# Nanobody design against a DUF6934 family protein

The target is a DUF6934 family protein from Spirosomataceae.

Target sequence: MTEPFYEFTILDKAHRFDFVSIGERIIKKTIIFHQTHHSGIYSLTLADITENQELDVYNVSDNGDMRTILSTVLRTISVFLERYPKAKVVFSGSTPSRTRLYQIAINHELSNFQSRFLIEGYTQKNGFEPFTKNKSYDGFAISVKKP

Starting nanobody, numbered sequentially along the chain: QVQLVESGGGLVQAGGSLRLSCAVSGRTYGPYTVGWFRQAPGKEREFVATIVLGSGRTLYADSVKGRFTISRDTAKNMVFLQMNSLKIEDTALYYCAVSDLPLGLLFTKESDYAYWGQGTQVTVSS

Co-folded model of the target and the binder:
């Protein structure tokens, strides 16, 4: 662990991860994994948990701690894939700037992740390709390396 | 489960306007891409327009550029297709669809979309 991340509660057979963002405010957040219509491919969603216990995926707050939040997301992907090693997780930021921050977080964790995981970057022109440091991507995929 | 319901179709004279609505209900866990497709009798379903819910970015089929506008109301989980300067060739069953891939992409192919509405008929008369 080379970046700080928030401790999280593992729920729904490791499909939901709840944590508390502590920054300018105290904000309940969740990370949810759900299967896509492509077999074996999962997506994830980062959301605020509102006072009504509803999920806000569109107005996800910036609490001054976005790097810590994104490092937390990467850790939940690791936990999810250890429990579901045949899955592939596809994700991006809710904005282009948040996608850039994911790329920075991935770069920072790359040496730890590459021993166990295959990391791919997505561009609209080229589709998925092996993740290359310092190349811009529109999205990412992480899966367990095959033995 | 995610459900989509289109409304706003009907009969309209050529040159007229019509606004289609797509209500997205059920649990969705991320900003996705919503698309409009249409199918004329005896033809394959074709792409019309798409919008990325998170960013608001849009893309249109060449046949509708400048005449159709796609928009969204994320608070109400609604997507709209404003259709102006309608032509007889726009007569079709119009479907909305939503992708379950949160990549922020302008998807144009049917295979990119996971959930589909039942469609709403638009008939343009001369």
């Amino acid at each position: 662990m080379t970046e700080p991340f928030y401790e999280f509660t593992i729920l729904d057979k490791a499909h939901r991860f709840d944590f508390v963002s502590i920054g300018e405010r105290i904000i309940k957040k969740t990370i949810i994994f759900h299967q896509t219509h492509h077999s074996g491919i999962y997506s994830l969603t980062l959301a605020d948990i509102t006072e009504n216990q509803e999920l806000d995926v569109y107005n996800v707050s910036d609490n001054g701690d976005m790097r810590t939040i994104l490092s937390t997301v990467l850790r939940t992907i690791s936990v999810f894939l250890e429990r579901y090693p045949k899955a592939k997780v596809v994700f991006s930021g809710s904005t282009p700037s948040r996608t850039r921050l994911y790329q920075i977080a991935i770069n920072h964790e790359l040496s730890n992740f590459q021993s166990r995981f295959l990391i791919e970057g997505y561009t609209q022109k080229n589709g998925f390709e092996p993740f290359t440091k310092n190349k811009s991507y529109d999205g990412f995929a992480i899966s367990v390396k095959k033995p | 489960q995610v459900q989509l319901v289109e409304s706003g179709g009907g009969l309209v004279q050529a040159g007229g306007s019509l606004r289609l609505s797509c209500a997205v209900s059920g649990r969705t866990y991320g900003p996705y891409t919503v698309g409009w497709f249409r199918q004329a009798p005896g033809k394959e379903r074709e792409f019309v327009a798409t919008i990325v819910l998170g960013s608001g970015r849009t893309l249109y089929a060449d046949s509708v550029k400048g005449r159709f506008t796609i928009s969204r109301d994320t608070a109400k989980n609604m997507v709209f297709l404003q259709m102006n300067s309608l032509k007889i060739e726009d007569t079709a069953l119009y479907y909305c669809a939503v992708s379950d891939l949160p990549l922020g992409l302008l998807f144009t192919k049917e295979s990119d979309y996971a959930y589909w509405g039942q469609g709403t008929q638009v008939t343009v008369s001369s």

None of these binders has been made or tested, and every structure and binding effect is a prediction.

## CDR3 and the target's strands

The first candidate, P102G+L105V+L106P, gives a large gain in predicted affinity. In CDR3, Pro102 rests on target Ser43 and hydrogen-bonds through its backbone to Ser92, whereas glycine only grazes that surface. Val105 keeps the leucine's contact with target Tyr122. Leu106 hardly reaches target Gln124, but proline lies against it and adds a backbone hydrogen bond.

Elsewhere, binder Arg57 gains a salt bridge to target Asp138, and binder Leu53 meets target Tyr58. Smaller side chains may let the loop settle better, though no single swap can be credited. This candidate becomes the parent sequence.

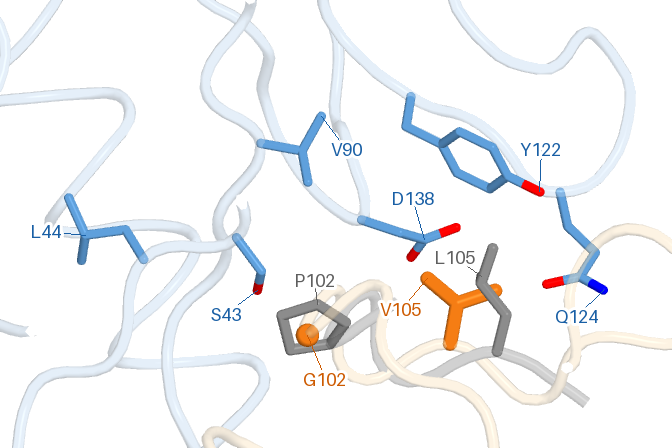
P102G and L105V with target Ser43, Val90, Tyr122 and Gln124, showing old side chains in gray, new ones in orange and target residues in blue. Here and below, any dashes link polar atoms that lie close in one sampled model; the text follows the consensus of the predictions, so the two can differ.

## CDR1 and the target's histidines

Given G30H+Y32I+A114Q, the model expects diminished binding. In CDR1, His30 reaches target His34 and makes a backbone hydrogen bond to Thr45, where glycine has little contact. Neither tyrosine nor isoleucine at binder position 32 engages the target steadily, and Gln114 in CDR3 meets target His37 as alanine does.

The cost may lie elsewhere: binder Arg57 loses its salt bridge, and binder Leu101 leaves target Thr36 and His37. The parent sequence stays.

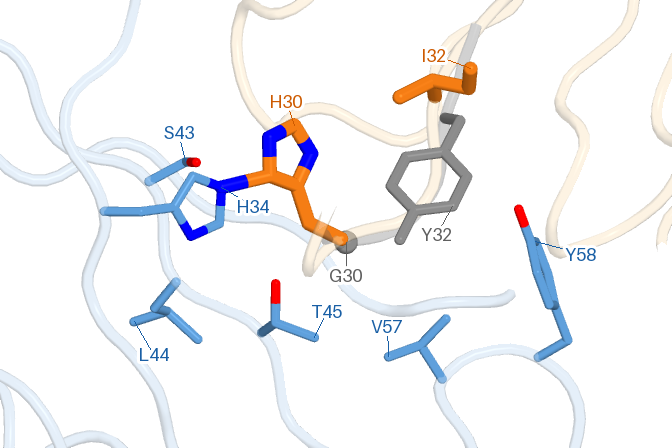
G30H and Y32I with target His34, Ser43 and Thr45.

According to the prediction, Y29W+S55L+D100E binds far worse than the parent sequence, and the complex cannot be placed reliably. In the parent, Tyr29 of CDR1 lies on target Ile32 and His34, while Ser55 of CDR2 skims target Ser94. Asp100 of CDR3 sits against target Thr36 and His37, hydrogen-bonding to the histidine's side chain and backbone. All three replacements are larger and might disturb the fit, but there are no dependable new contacts to check that against.

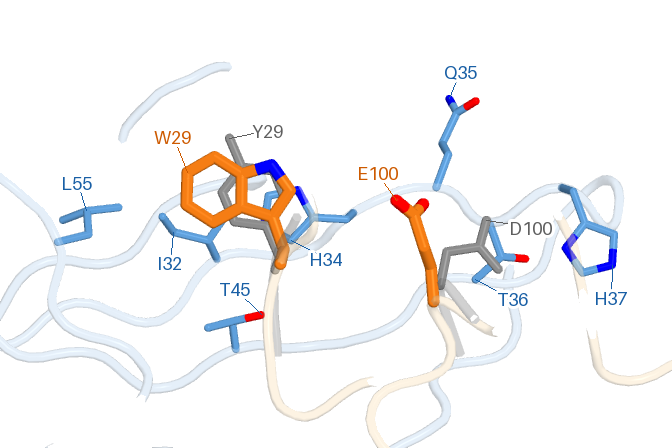
Y29W and D100E with target Ile32, His34, Thr36 and His37.

Once G30L+L101F+P106G is made, the modelled interaction is strengthened. Leu30 gives CDR1 a nonpolar surface to lay against target His34. Phe101 covers target Thr36, His37 and His38 as leucine does, though without its backbone hydrogen bond to Ser43. Gly106 gives up proline's packing but retains the backbone bond to target Gln124, suggesting that the main chain matters most there.

Binder Val105 also extends to target Gln124 and Asp138, and binder Tyr32 reaches target Ser43, while binder Leu103 loses its hold on target Phe91 and Ser92. The three swaps carry forward as the new parent sequence.

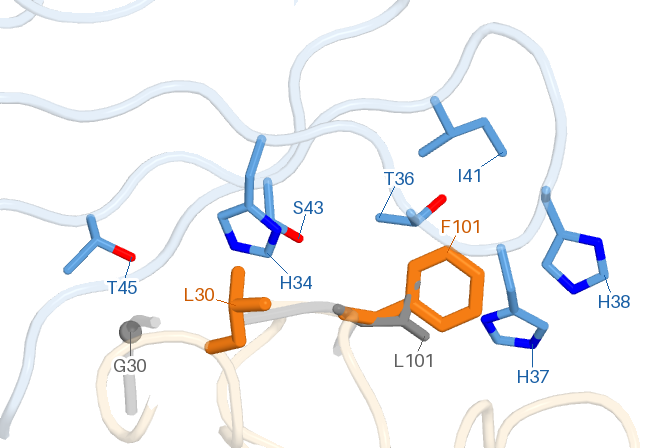
L101F and G30L with target His34, Thr36, His37 and His38.

When Y29W+D100S+F101S is introduced, the predicted complex is far weaker and has no trustworthy arrangement. Binder Tyr29, here against target Ile32 and Leu55, again becomes tryptophan. Serines replace Asp100 and Phe101, which together cover the target's loop from Thr36 to His38. Serine is probably too short to reproduce either the aspartate's hydrogen bonds or the ring's coverage, although the three effects cannot be separated.

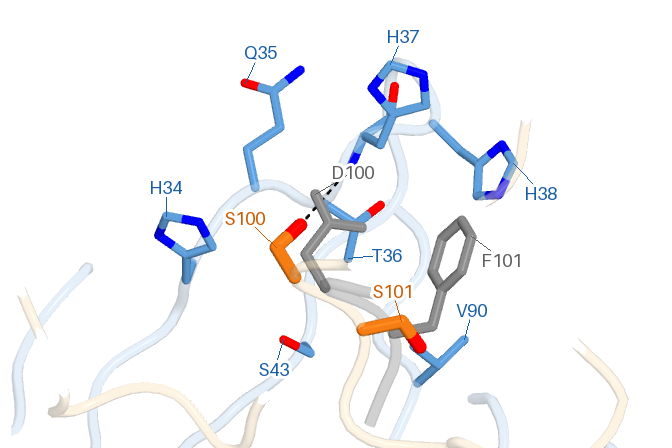
D100S and F101S with target Thr36, His37 and His38.

## The CDR3 tip, from Val90 to Asp138 on the target

F101Y+L103I+A114Y brings a large loss of predicted affinity, and the binder shifts on the target. Unlike phenylalanine, Tyr101 leaves target His37 and reaches Ile41 and Val90. Leu103 spans the hydrophobic patch of target Val90, Tyr122 and Phe128, but isoleucine, which branches closer to the backbone, misses Val90. Tyr114 keeps alanine's contact with target His37 and adds a hydrogen bond to His38.

Hydrogen bonds from binder Tyr32 to target Thr45 and from binder Gly104 to target Ser92 disappear. The added bulk may win local contacts at the expense of the overall fit.

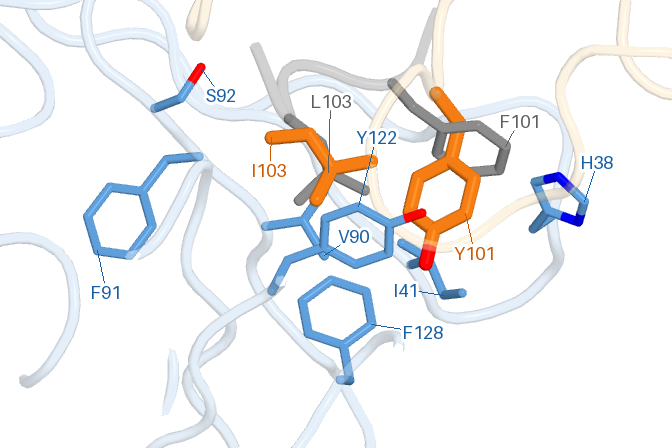
F101Y and L103I with target His38, Ile41, Val90, Tyr122 and Phe128.

With S55A+L103F+G106N, the model expects greatly diminished binding. Ala55 loses serine's faint contact with target Ser94 and Pro96. Phe103 keeps leucine's partners and spreads onto target Phe91, Ser92 and Gly139, while Asn106 loses glycine's backbone bond to target Gln124.

The Arg57 salt bridge also goes, as do binder Gly104's bond to target Ser92 and binder Val105's contact with target Tyr122. Either the larger ring or the loss of glycine's flexibility could be displacing the loop.

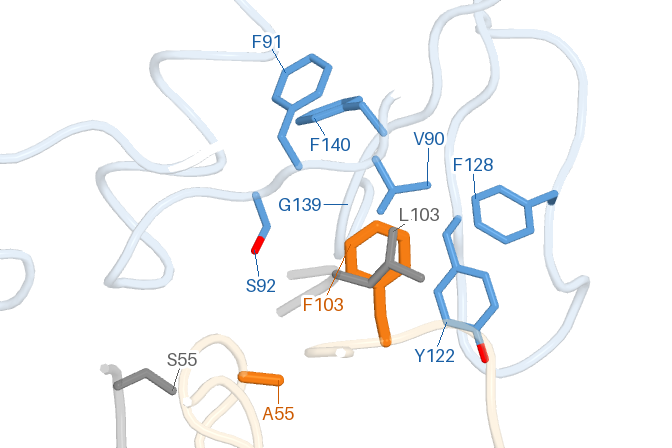
L103F and S55A with target Val90, Phe91, Tyr122 and Phe128.

The Y29T+G102I+V105Y candidate is predicted to bind far worse than the parent sequence. Thr29 only brushes target Leu55, where tyrosine covers both it and Ile32. Ile102 adds bulk without making firmer contact than glycine around target Ser43, Phe91 and Ser92. Tyr105 retains valine's contacts with target Gln124 and Asp138 but loses Tyr122.

A new main-chain bond from binder Gly104 to target Asp138 apparently does not make up for the lost hydrophobic contacts.

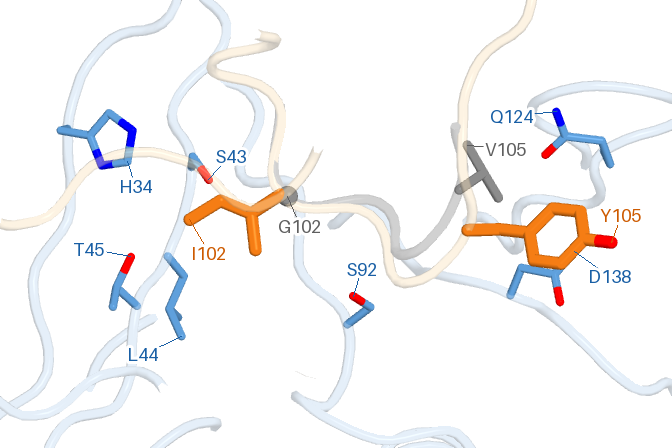
G102I and V105Y with target Ser43, Ser92, Gln124 and Asp138.

## Around target His34, His37 and Tyr58

Once P31Y+F101L is made, the computed interaction is stronger. The swapped side chains explain little: Tyr31 in CDR1 skims target Tyr58 as proline does, and Leu101 covers the same target residues as phenylalanine, Thr36 to His38.

The gains are nearby in CDR1, where Thr28 meets target Tyr58 and the Tyr29 backbone hydrogen-bonds to target His34 and Thr45. Removing proline's rigid ring may let this loop seat better, though the return to Leu101 could also contribute. This candidate is the new parent sequence.

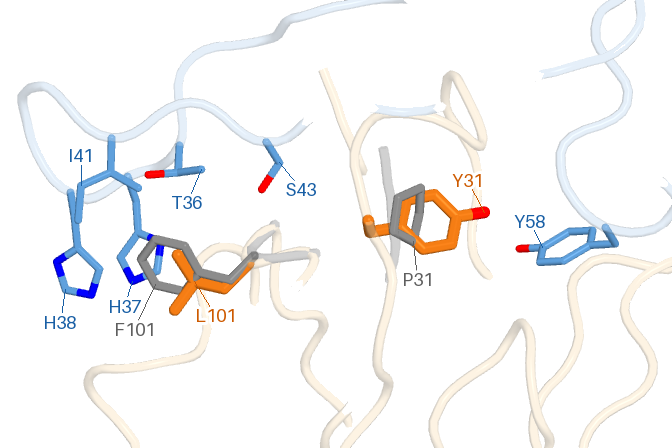
F101L and P31Y with target Thr36, His37, His38 and Tyr58.

When D100S+D112L+Y113N is introduced in CDR3, the modelled complex is far weaker, with no credible binding mode. In the parent, Asp112 and Tyr113 have only marginal contact near target His37. Asp100 hydrogen-bonds to that histidine and, through its backbone, to target Ser43. Its replacement is the likeliest cause, although the other swaps could alter the loop's shape.

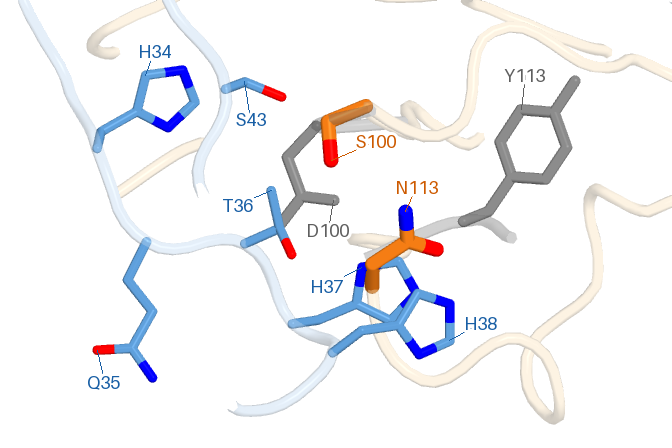
D100S and Y113N, with the variant laid onto the earlier design's pose, beside target Thr36, His37, His38 and Ser43.

For S55T+D100S+S111D, predicted affinity falls steeply, and the binder's placement is again uncertain. Ser55 has only light contact with target Ser94 and Pro96, but both Asp100 and the Ser111 backbone hydrogen-bond to target His37 in the parent. An acid at binder position 111 does not rescue the loss of one at 100. D100S has now accompanied this outcome with three different sets of swaps, which points to the aspartate without isolating it.

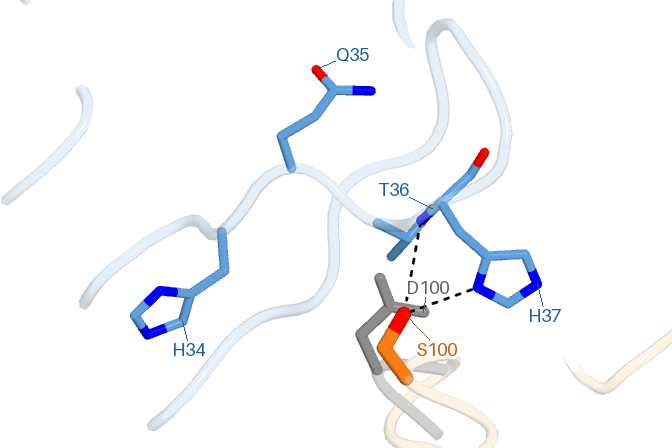
D100S with target His34, Gln35, Thr36 and His37.

Given L30G+F107N, the model expects much poorer binding. Gly30 only grazes target His34, against which leucine fits closely. In CDR3, Phe107 lies on target Tyr122, whereas the smaller, polar asparagine finds no stable partner.

The recently gained contacts of binder Thr28 and the Tyr29 backbone vanish as well, though binder Tyr32 finds the backbone of target Leu44. Both swaps remove a hydrophobic side chain from an aromatic partner, so either may drive the loss.

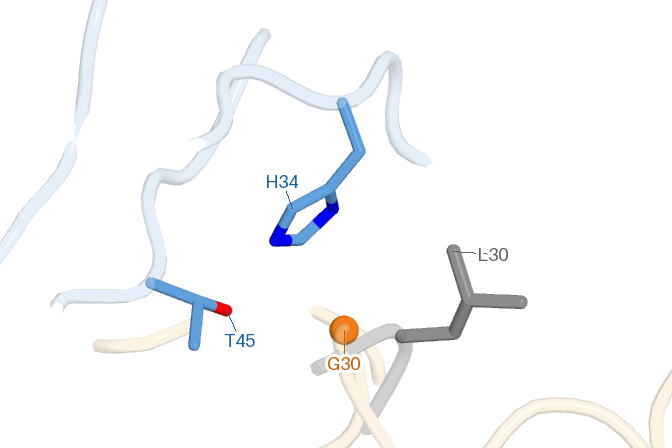
L30G with target His34 and Thr45.

## Backbone contacts along CDR3 and CDR1

According to the prediction, G54S+G102P+V105Y binds far less well than the parent sequence. In CDR2, Ser54 turns glycine's slight contact with target Ser94 into a hydrogen bond. Gly102 by now makes backbone hydrogen bonds with target Ser43, Phe91 and Ser92. Proline, which has no amide hydrogen and a restricted backbone, touches Ser43 and Val90 but bonds only to Ser92.

Tyr105 again loses target Tyr122, and CDR1 loses contacts with target His34 and Tyr58. The result is consistent with a preference for small residues at binder positions 102 and 105.

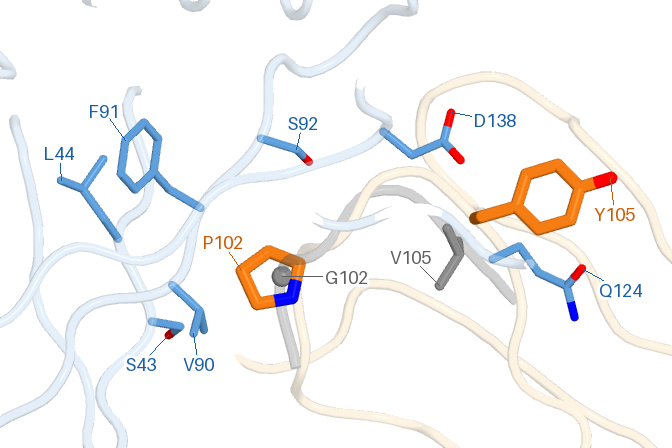
G102P and V105Y with target Ser43, Phe91, Ser92, Gln124 and Asp138.

Once Y31P+L53F+D100E is made, the predicted interaction is severely undermined, and the binder moves. Pro31 skims target Leu44 and Thr45 instead of Tyr58, while Phe53 in CDR2 keeps leucine's contact with Tyr58. Glu100 still hydrogen-bonds to target His37, but loses aspartate's packing against it and the backbone bond to Ser43, so matching the charge may not suffice.

Binder Thr28 leaves target Tyr58, and binder Tyr29 loses its bond to target His34. This fits the idea that proline at 31 restricts CDR1.

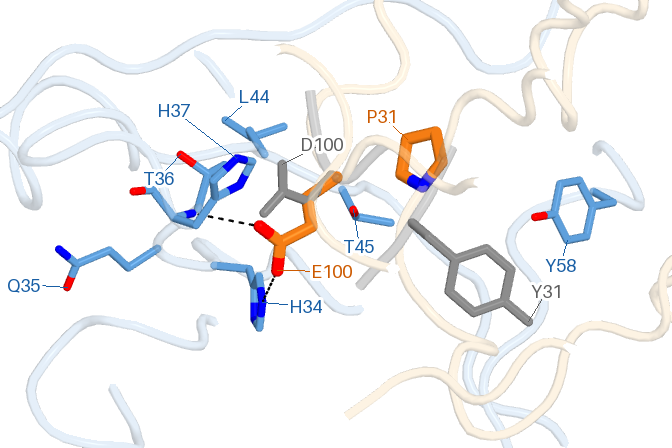
D100E and Y31P with target Thr36, His37, Thr45 and Tyr58.

When Y29I+L30K+A114G is introduced, the computed complex is far weaker. Ile29 has only glancing contacts, losing tyrosine's fit on target Ile32, Thr45 and Leu55 along with its backbone bonds. Lys30 leaves leucine's site on target His34 for Val57, Tyr58 and Ser94. It hydrogen-bonds to the Val57 backbone, but its positive charge lies near target Arg98, which is probably unfavorable. Gly114 retains little of alanine's contact with target His37.

CDR1 appears to rearrange, with binder Arg27 taking up target His34 as binder Tyr32 lets go.

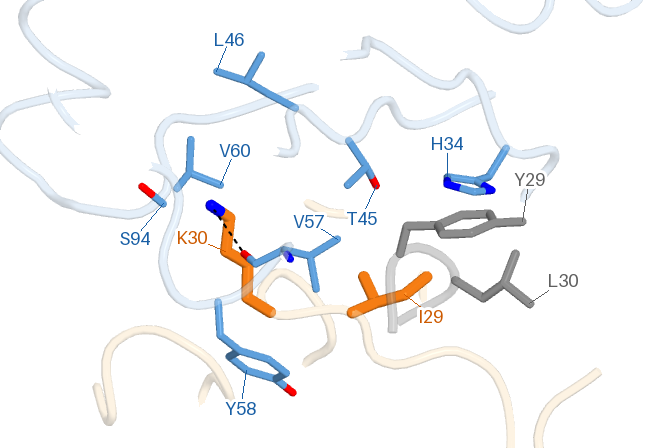
Y29I and L30K with target His34, Thr45, Val57, Tyr58 and Ser94.

## The resulting interface

The best design is the P31Y+F101L candidate, which differs from the start by G30L+P31Y+P102G+L105V+L106G. It is predicted to bind far better than the starting nanobody, and its interface is modelled with confidence.

Final sequence: QVQLVESGGGLVQAGGSLRLSCAVSGRTYLYYTVGWFRQAPGKEREFVATIVLGSGRTLYADSVKGRFTISRDTAKNMVFLQMNSLKIEDTALYYCAVSDLGLGVGFTKESDYAYWGQGTQVTVSS

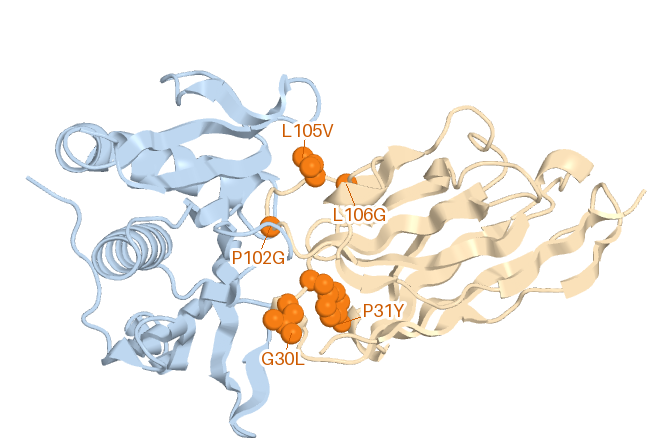
The whole final complex, with the target in pale blue, the binder in pale orange and side chains that differ from the start as orange spheres.

Every candidate combines swaps, so preferences at single positions are inferences. At the target's Thr36 to His38 loop, the predictions favor binder Asp100 for hydrogen bonding, with leucine or phenylalanine at 101. Ser111 and Ala114 support the contact with target His37.

At the CDR3 tip, they favor Gly102, Gly104 and Gly106, whose backbones bond to target Ser43, Phe91, Ser92 and Gln124. Binder Leu103, Val105 and Phe107 supply hydrophobic contact around target Tyr122, with Leu103 also reaching Val90 and Phe128.

In CDR1, they favor aromatic Tyr29 on target Ile32, Thr45 and Leu55, nonpolar Leu30 on target His34, and tyrosine over proline at 31. Binder Tyr32 hydrogen-bonds to target His34 and Thr45. Binder Thr28, Leu53 and framework Thr74 meet target Tyr58, and binder Arg57 pairs with target Asp138.

The predictions argue against replacing binder Asp100 or Tyr29, even with similar residues, enlarging positions 102, 103 or 105, making 107 small and polar, or placing a positive charge near target Arg98. A new local contact is no assurance of better predicted binding when backbone hydrogen bonds are lost elsewhere.